Antibody Fv mutants against an Erythrobacteraceae lipoprotein

Target lipoprotein, possibly a single domain (residues unprefixed): MRIAILCAALVLTACGDTGEQARQPDVAEPSAPRAAERAATLEALGEADIRSARLEGELACTFRRENGQAPIFFGRGNVLDDAGAVAAVKYDGSVRRLAMEGRGGYDAMADGARFGGQGLTLTIDRAGDEPVAEEPQVAMESPIYPATLTFTGPGEARQSIDGLFECGP

Starting Fv (heavy chain H: and light chain L:, each numbered sequentially): VH: EVQLAESGGGLVQPGGSLRLSCAASGFDFSSYTMHWVRQVTGNGLEWVSTIYKSGITRYSDSVKGRFTVSRENAKNALFLQINGLRAGDTAVYYCARTTPDDFFAFDLWGRGTLVTVSS VL: DIQMTQSPSSLSASLGDRVTITCRASQTKFSFYNWYQQKPGKAPKLLIYGASSLQIGVPSRFSGSGSGTDFTLTISSLQPEDFATYYCQQVKLFGLFTFGQGTRLEIK

Structure prediction before any mutation:
Amino acid sequence: MRIAILCAALVLTACGDTGEQARQPDVAEPSAPRAAERAATLEALGEADIRSARLEGELACTFRRENGQAPIFFGRGNVLDDAGAVAAVKYDGSVRRLAMEGRGGYDAMADGARFGGQGLTLTIDRAGDEPVAEEPQVAMESPIYPATLTFTGPGEARQSIDGLFECGP
Amino acid sequence: EVQLAESGGGLVQPGGSLRLSCAASGFDFSSYTMHWVRQVTGNGLEWVSTIYKSGITRYSDSVKGRFTVSRENAKNALFLQINGLRAGDTAVYYCARTTPDDFFAFDLWGRGTLVTVSS
Amino acid sequence: DIQMTQSPSSLSASLGDRVTITCRASQTKFSFYNWYQQKPGKAPKLLIYGASSLQIGVPSRFSGSGSGTDFTLTISSLQPEDFATYYCQQVKLFGLFTFGQGTRLEIK
């Protein structure tokens, strides 16, 4: 079985010439099968996971799949700092430290930035500058933006996750 | 030897002002985020203000526009200018610092300084 | 808009008792959770940070647990020096710090 069966109409026909290539490229097309048939993805970070990453920075950003859930990305950085921000994700059962590409610390991360490290690449893009509607007092604390997290693991297809990006303050 | 010490509290009339000071010793003050927390008699703790090592400041809504936090890193000193004082501002004022592990827990507190606002 | 509710507000217990204090947060934003002890006339002292991590110098009879909106501080075997008021704290992405109303622990 290959994911191409569910997406036969869009048949990307991505790959090669072996018997396996008749079905799929290295990139598996997702389907509604059990999670074991999917590429590894980002897992929820607990407080112990975040602590173990030993991230530096006086301000933080999180990415969550849904409001009220644990983050799958946690980043730290300083304001007015040329050094790039740092972040943690949990992938394939282990916590991975990522470094922001470029300079600008917390401010650059809060606008949306690219991260890399330990075989992973990750980009966060905010869906515009309008935060999720909240009571004005709550919105001023740490605005929440709709955002897309794009992620590639080692030897894996690129994944795109819609969610909520929150930085404070 | 690692310690914080507040001063500058006292009795003041409504509408008055005070400048609170916090002296730090025994650690690299300029590397820490610093906070003010107050405790109204018979009530719990209330966060008042934060100043990051970058100089960015934050305030609770109850004090915004009336209180100003500042720091002088060369003097290892944190300050809180408190203006337009009201009866509800009567409290013991503590300074505190953030933990080195960045969970923003307050791992060091001063003894506090009492501000009393009464007519 | 009460963001942190501790229970109980006061508690009487005997030496050697196991004591639990709970804290409930309104959870619309990602947060960290810490616990403090305060004795009369003294500053608060950090006990637990990040919900479950024990601060250096704090006896191992103290522990913290919880996730989401419900957090617990436990004292496994109460000692004379543990009679104090305990506060939980919510930290929202370094922008706001909210304390629970406190739990006073007294000698039975």

Every structure and binding outcome here is computed, and none has been measured.

Mutant 1. H:F103Y + L:F94L + L:L96V. In the starting design, the current lead, H:F103 of CDR-H3 rests on target R51. In CDR-L3, L:F94 grazes A60, G168 and P169, and L:L96 lies against E141. For this mutant, the interface is predicted to bind worse. H:Y103 stays on R51, L:L94 settles on L59 and A60, and L:V96 meets M140. New contacts appear elsewhere, including a salt bridge from L:K92 to E166, but L:K29 loses its hydrogen bond to the S142 backbone. The smaller CDR-L3 side chains may fit less well, though no single mutation can be blamed.

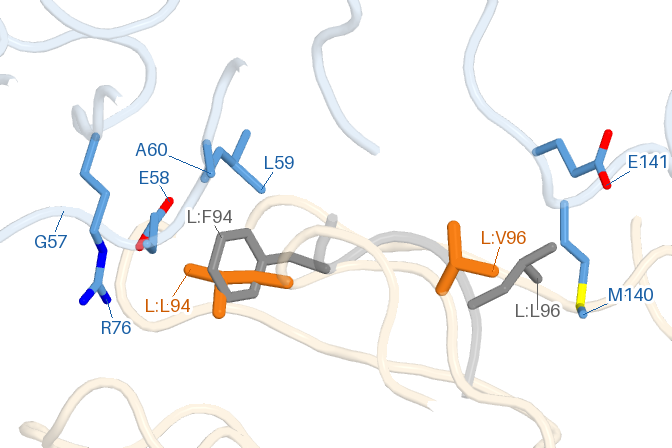
L:F94L and L:L96V near target L59, A60, M140 and E141, with old side chains in gray, new ones in orange and target residues in blue. In every panel, a dashed line is a polar contact in that particular model; only those that persist from model to model count as bonds in the text.

Mutant 2. H:Y52N + L:S31P + L:S53I. H:Y52 of CDR-H2 lies across target E58, L59 and P169. L:S31 of CDR-L1 only brushes E47, and L:S53 of CDR-L2 hydrogen-bonds to R51. Swapping in these three is expected to leave a much weaker binder, and no reliable pose emerges. Asparagine lacks tyrosine's broad packing face, isoleucine cannot replace the serine's hydrogen bond, and proline restricts the backbone. Any of these could account for the loss.

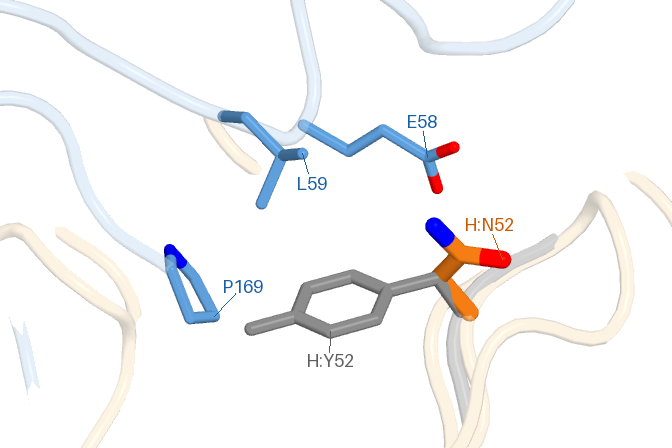
H:Y52N overlaid on the lead's pose, beside target E58, L59 and P169.

Mutant 3. H:S54Y + L:F30E + L:G50N. H:S54 of CDR-H2 hydrogen-bonds to target E58 through both backbone and side chain. L:F30 of CDR-L1 sits on T62, P71 and F74, while L:G50 of CDR-L2 just reaches E47. Versus the current lead, this mutant is predicted to be by far the weaker binder, with no dependable placement on the target. Glutamate brings a charge to a largely nonpolar patch, and tyrosine is probably too long to reproduce the serine's bond to E58. Their effects cannot be separated from that of L:G50N.

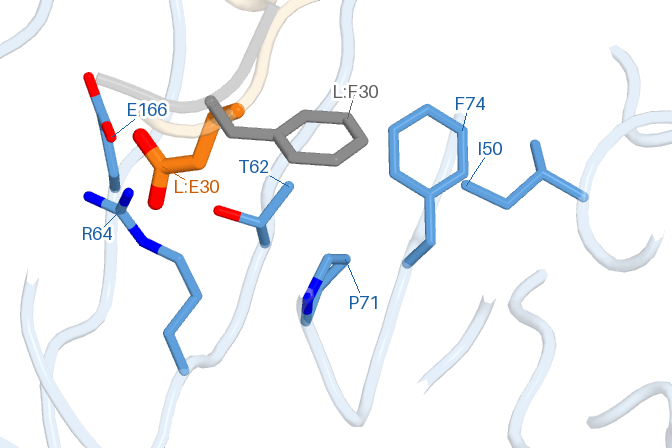
L:F30E overlaid on the lead's pose, among target T62, P71, F74 and E166.

Mutant 4. H:R58K + H:F104I + L:F30S. H:R58 of CDR-H2 leans on target P169, H:F104 of CDR-H3 on E58, and L:F30 on T62, P71 and F74. With these mutations, the modelled interface binds far worse, and its geometry is uncertain. Lysine keeps the charge and long stem of arginine, so the two lost aromatic rings are the likelier cause. Serine in particular offers little to cover the proline and phenylalanine beneath L:F30.

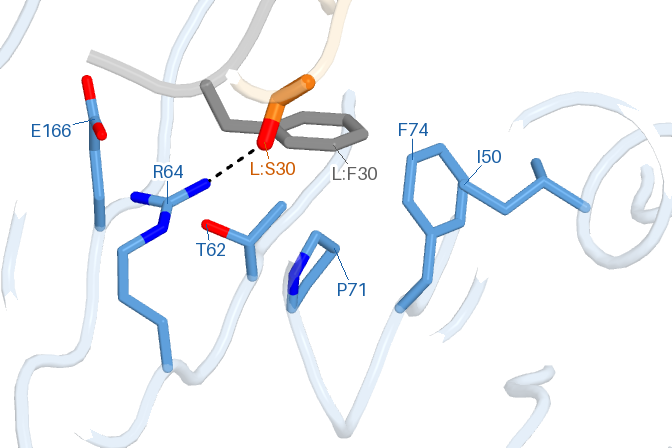
L:F30S with target I50, T62, P71 and F74.

Mutant 5. L:L96P. The CDR-L3 leucine lies against target E141. Swapping in proline is predicted to give a stronger binder, and this mutant becomes the current lead. L:P96 has no lasting contact with the target, but the pose shifts and L:F94 now packs against T62. The L:K29 hydrogen bond to the S142 backbone goes, as does the contact of L:F32 with F74. The gain is probably indirect: proline limits backbone motion and may hold CDR-L3 in a shape that seats L:F94 more deeply.

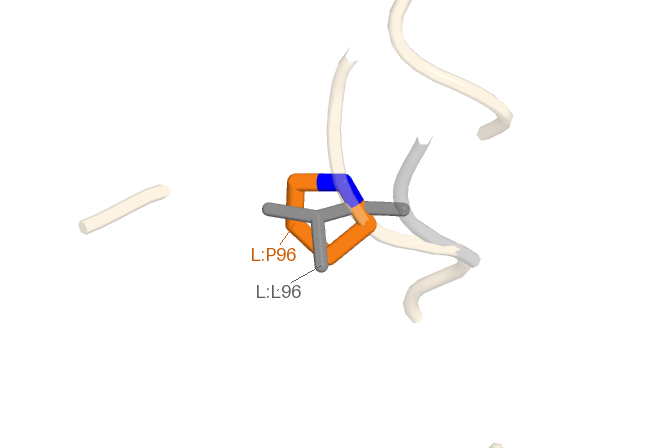
L:L96P, with the previous binder overlaid on the new pose and no target residue near enough to show.

Mutant 6. L:F94L. In the current lead, this ring spans the target strand segments A60 to T62 and E166 to G168, and also touches S142. Versus that lead, the mutant is predicted to be much the weaker binder, and it finds no convincing pose. The mutation stands alone, so hydrophobicity by itself is evidently not enough here. A broad, flat ring probably covers these small residues better than a branched leucine can, which may also have counted against mutant 1.

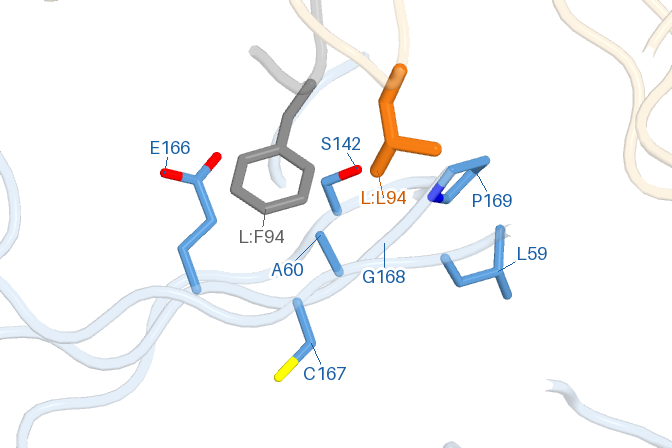
L:F94L overlaid on the lead's pose, near target A60, S142 and E166 to P169.

Mutant 7. L:F32N. This CDR-L1 phenylalanine rests against E47 on a target helix. For the asparagine mutant, the interface is computed to bind far worse, and the complex cannot be placed reliably. That is a large cost for so modest a contact. The ring may both cover the nonpolar stem of E47 and support its own loop, roles that a small polar amide would fill poorly.

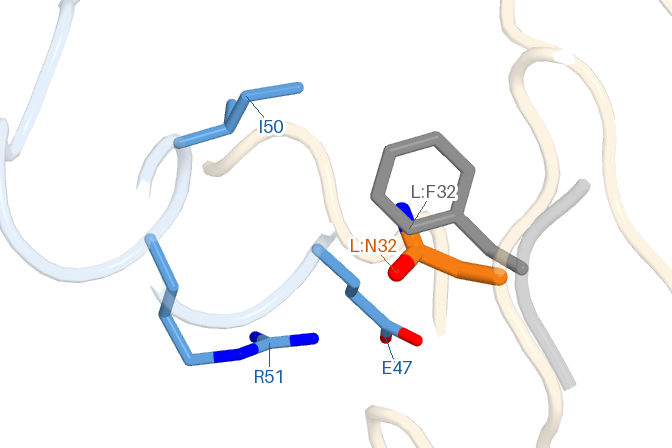
L:F32N overlaid on the lead's pose, next to target E47, I50 and R51.

Mutant 8. H:I56L + H:R58G + L:F32Y. H:I56 and H:R58 of CDR-H2 both touch target P169, and L:F32 touches E47. Swapping in this set should, by prediction, leave a far weaker binder, with no trustworthy pose. Glycine removes a whole side chain from beside P169, leucine moves the neighboring branch point, and tyrosine adds a hydroxyl that needs room and a partner. Which matters most is unresolved.

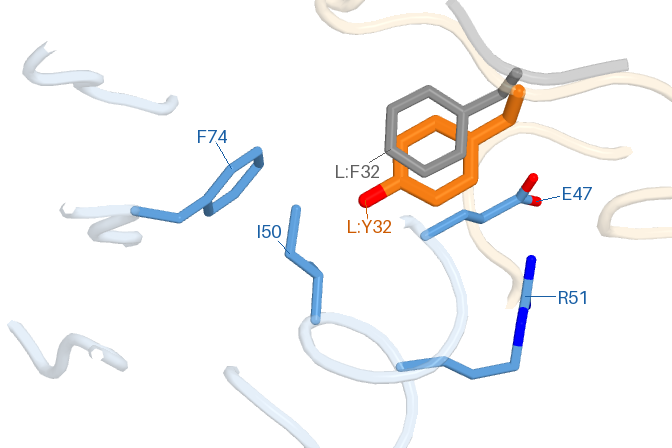
L:F32Y overlaid on the lead's pose, near target E47, I50, R51 and F74.

Mutant 9. L:L93I. The CDR-L3 leucine packs against target F74. Versus the current lead, the mutant is predicted to be about as good a binder, and the lead stays. L:I93 keeps the F74 contact, while H:D102 picks up R51, L:F30 picks up E47 and L:F32 picks up I50, with no clear benefit. This spot seems to accept either branching pattern in a nonpolar side chain of this size.

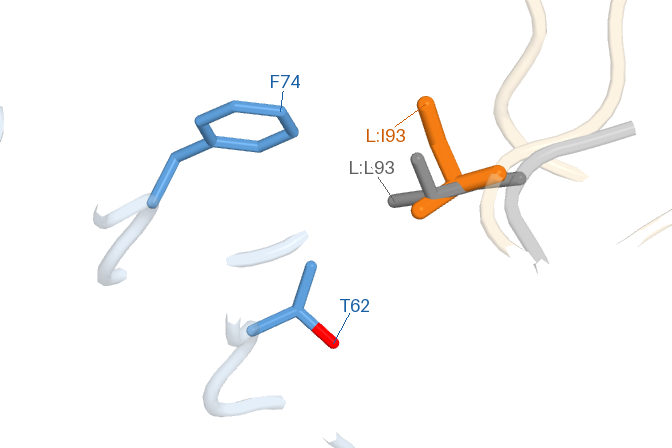
L:L93I beside target T62 and F74.

Mutant 10. H:F103E + L:F30Y + L:F94I. H:F103 rests on target R51, L:F30 now covers G46, I50, A70 and P71, and L:F94 spans the strands around C61 and C167. For this mutant, the interface is predicted to bind much worse, and no credible pose is found. Isoleucine probably shares leucine's shortcoming at L:94, which could be explanation enough. Little can therefore be concluded about the tyrosine, or about placing a glutamate near R51.

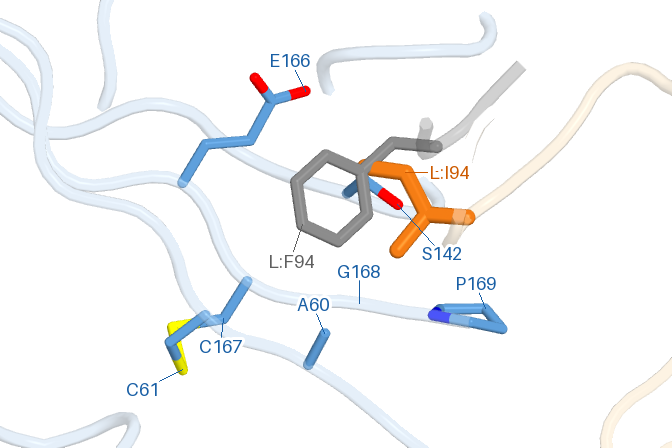
L:F94I overlaid on the lead's pose, near target A60, C61, S142 and E166 to P169.

Mutant 11. H:R58G + L:A51I + L:F94P. H:R58 touches target P169, L:A51 of CDR-L2 skims E47, and L:F94 lies over the strands around C61 and C167. Swapping in these residues is expected to leave a far weaker binder, whose pose is unreliable. Proline lacks the reach of the phenyl ring and also constrains CDR-L3. Losing L:F94 is again the main suspect, though the other two mutations may contribute.

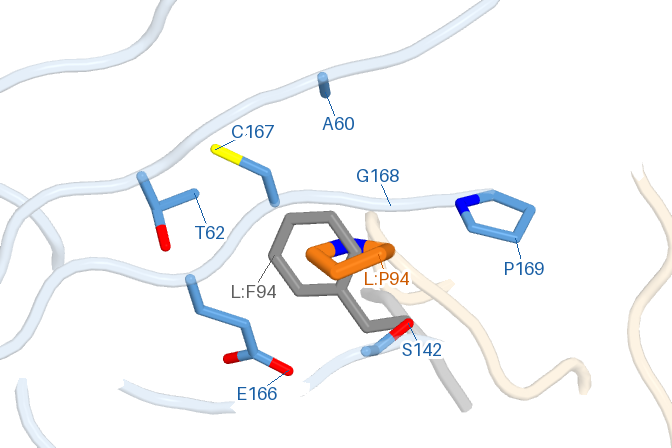
L:F94P with target A60, T62, S142 and E166 to P169.

Mutant 12. H:R58K + H:T98E + H:F103P. H:R58 leans on target P169 and H:F103 on R51, while H:T98 of CDR-H3 has no stable target contact. Versus the current lead, this mutant is predicted to be the stronger binder, and it takes over as lead with all three mutations. H:K58 packs against both M140 and P169, H:E98 stays clear of the target, and H:P103 only grazes R76. H:K53 gains a hydrogen bond to N78, L:F30 adds E47 and L:F32 adds I50. Lysine's slim chain may fit better by M140, and proline may reshape CDR-H3, but the credit belongs to the set. The result also suggests that H:R58K was not the main problem in mutant 4.

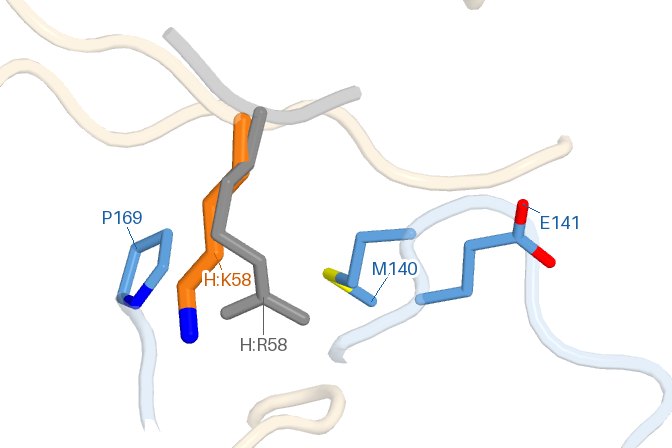
H:R58K with target M140, E141 and P169.

Mutant 13. H:D28T + H:T99S + H:A105K. Neither H:D28 in CDR-H1 nor H:T99 and H:A105 in CDR-H3 keep up any contact with the target. For this mutant, the modelled interface binds about the same, so the lead is unchanged. The new residues also stay off the target. H:D102 forms a salt bridge with R51 and H:P103 packs against R76, while L:G50 and L:S53 lose their hydrogen bonds to R51. The arginine appears to trade partners for no net gain.

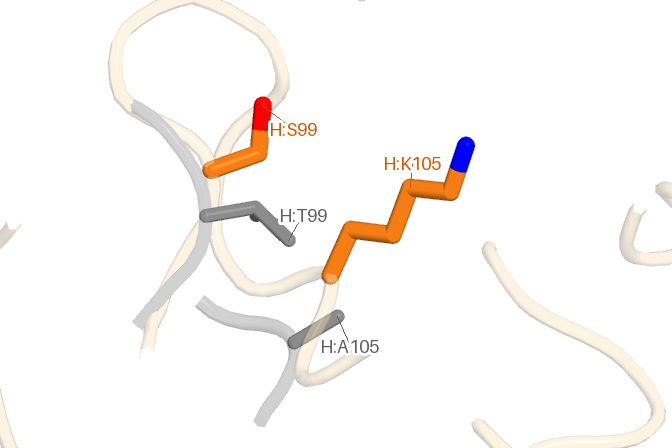
H:A105K and H:T99S, with no target residue near enough to show.

Mutant 14. H:T99S + H:A105K + L:A51T. The two heavy-chain residues have no regular target partner, and L:A51 skims E47. Swapping in these three is predicted to leave an about equally good binder, and they are not kept. L:T51 hydrogen-bonds to E47 and H:K105 brushes R51. Again R51 gives up L:G50 and L:S53, this time for a salt bridge with H:D102 and a hydrogen bond to the H:P103 backbone. The exchange probably stems from the CDR-H3 mutations shared with mutant 13.

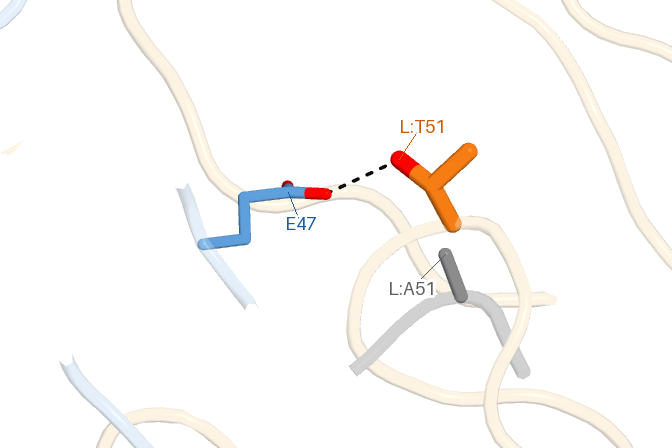
L:A51T and target E47.

Mutant 15. H:Y59N + L:F30V + L:F32Y. H:Y59 of CDR-H2 lightly touches target M140. L:F30 covers G46, E47, I50, A70 and P71, and L:F32 sits on E47 and I50. Versus the current lead, the mutant is predicted to be much the weaker binder. H:N59 is off the target, L:V30 retains only I50 and P71, and L:Y32 hydrogen-bonds to R76 instead of packing on the helix. H:K53 loses N78, and both H:I56 and H:K58 leave P169. One new hydrogen bond seems a poor exchange for so much packing, though the blame cannot be divided among the mutations.

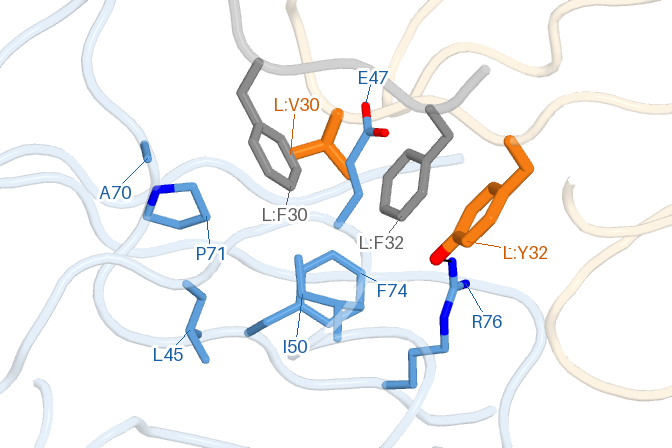
L:F30V and L:F32Y among target E47, I50, A70, P71, F74 and R76.

Mutant 16. L:A51T. The CDR-L2 alanine only just meets target E47. For this single mutant, the interface is predicted to bind essentially no differently, and the lead stands. The threonine hydrogen-bonds to E47, as in mutant 14. A bond at the rim probably replaces one that the glutamate already makes with water, and so earns little.

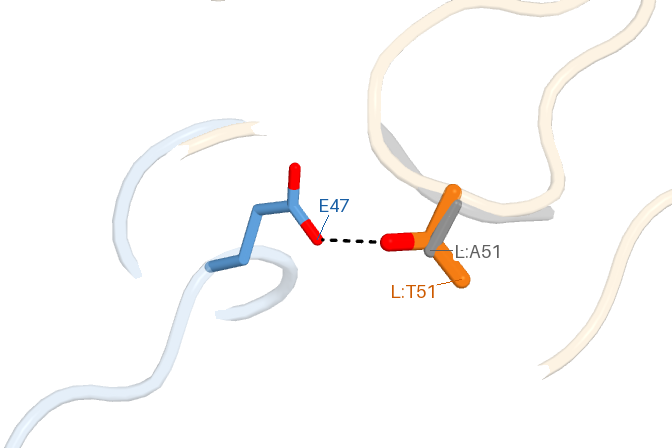
L:A51T next to target E47.

Mutant 17. H:I56L + H:Y59L + L:F32M. H:I56 lies on target V79 and P169, H:Y59 grazes M140, and L:F32 sits on E47 and I50. Swapping in this set is expected to leave a weaker binder. L:M32 keeps both helix contacts, H:L56 moves to target L59, and H:L59 makes no lasting contact. H:P103 gains R51, but H:K58 loses P169, L:F30 loses A70, and the L:Y33 backbone no longer hydrogen-bonds to E47. Looser packing around P169 and the helix is a plausible cause, with no one mutation singled out.

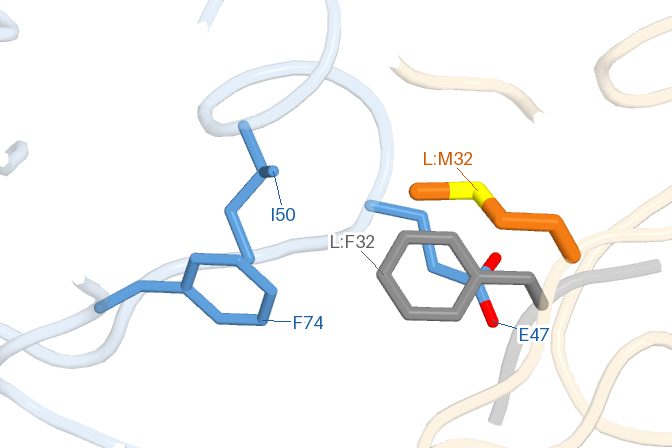
L:F32M with target E47, I50 and F74.

The best design is mutant 12, which carries H:R58K + H:T98E + H:F103P + L:L96P. Its interface is confidently modelled, and it is predicted to bind far better than the starting Fv.

Final Fv: VH: EVQLAESGGGLVQPGGSLRLSCAASGFDFSSYTMHWVRQVTGNGLEWVSTIYKSGITKYSDSVKGRFTVSRENAKNALFLQINGLRAGDTAVYYCARETPDDPFAFDLWGRGTLVTVSS VL: DIQMTQSPSSLSASLGDRVTITCRASQTKFSFYNWYQQKPGKAPKLLIYGASSLQIGVPSRFSGSGSGTDFTLTISSLQPEDFATYYCQQVKLFGPFTFGQGTRLEIK

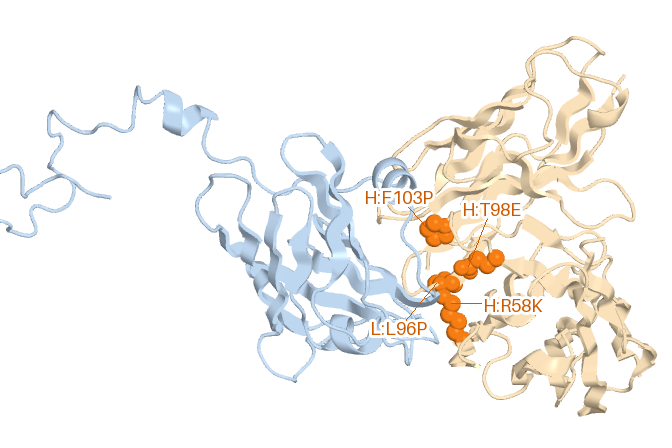
The whole final complex, with the target in pale blue, the binder in pale orange and side chains that differ from the start as orange spheres.

The predictions favor a binder that lays aromatic rings on this target's strands and helix. The best evidence is for phenylalanine at L:94, over A60 to T62 and E166 to G168, and at L:32, against E47 and I50, since a single substitution at either sharply lowers predicted binding. Phenylalanine is also favored at L:30, between the helix and P71, although it was only ever replaced alongside other mutations. Leucine or isoleucine serves at L:93 against F74. Proline at L:96 helps without a steady contact, probably by shaping CDR-L3.

On the heavy chain, the favored arrangement gathers H:Y52, H:I56 and H:K58 around P169, with H:K58 and the framework residue H:W47 on M140. The small hydroxyl side chain of H:S54 hydrogen-bonds to E58, and H:K53 bonds to N78. H:K58, H:E98 and H:P103 are supported as a group. Target R51 is held by L:Y49, L:G50 and L:S53, but can switch to H:D102 at no clear predicted cost.

The predictions argue against aliphatic residues or proline at L:94, a small polar residue at L:32, and, less firmly, any replacement of L:F30 or loss of packing around P169. An extra hydrogen bond at the rim, such as L:T51 to E47, brings no clear predicted gain.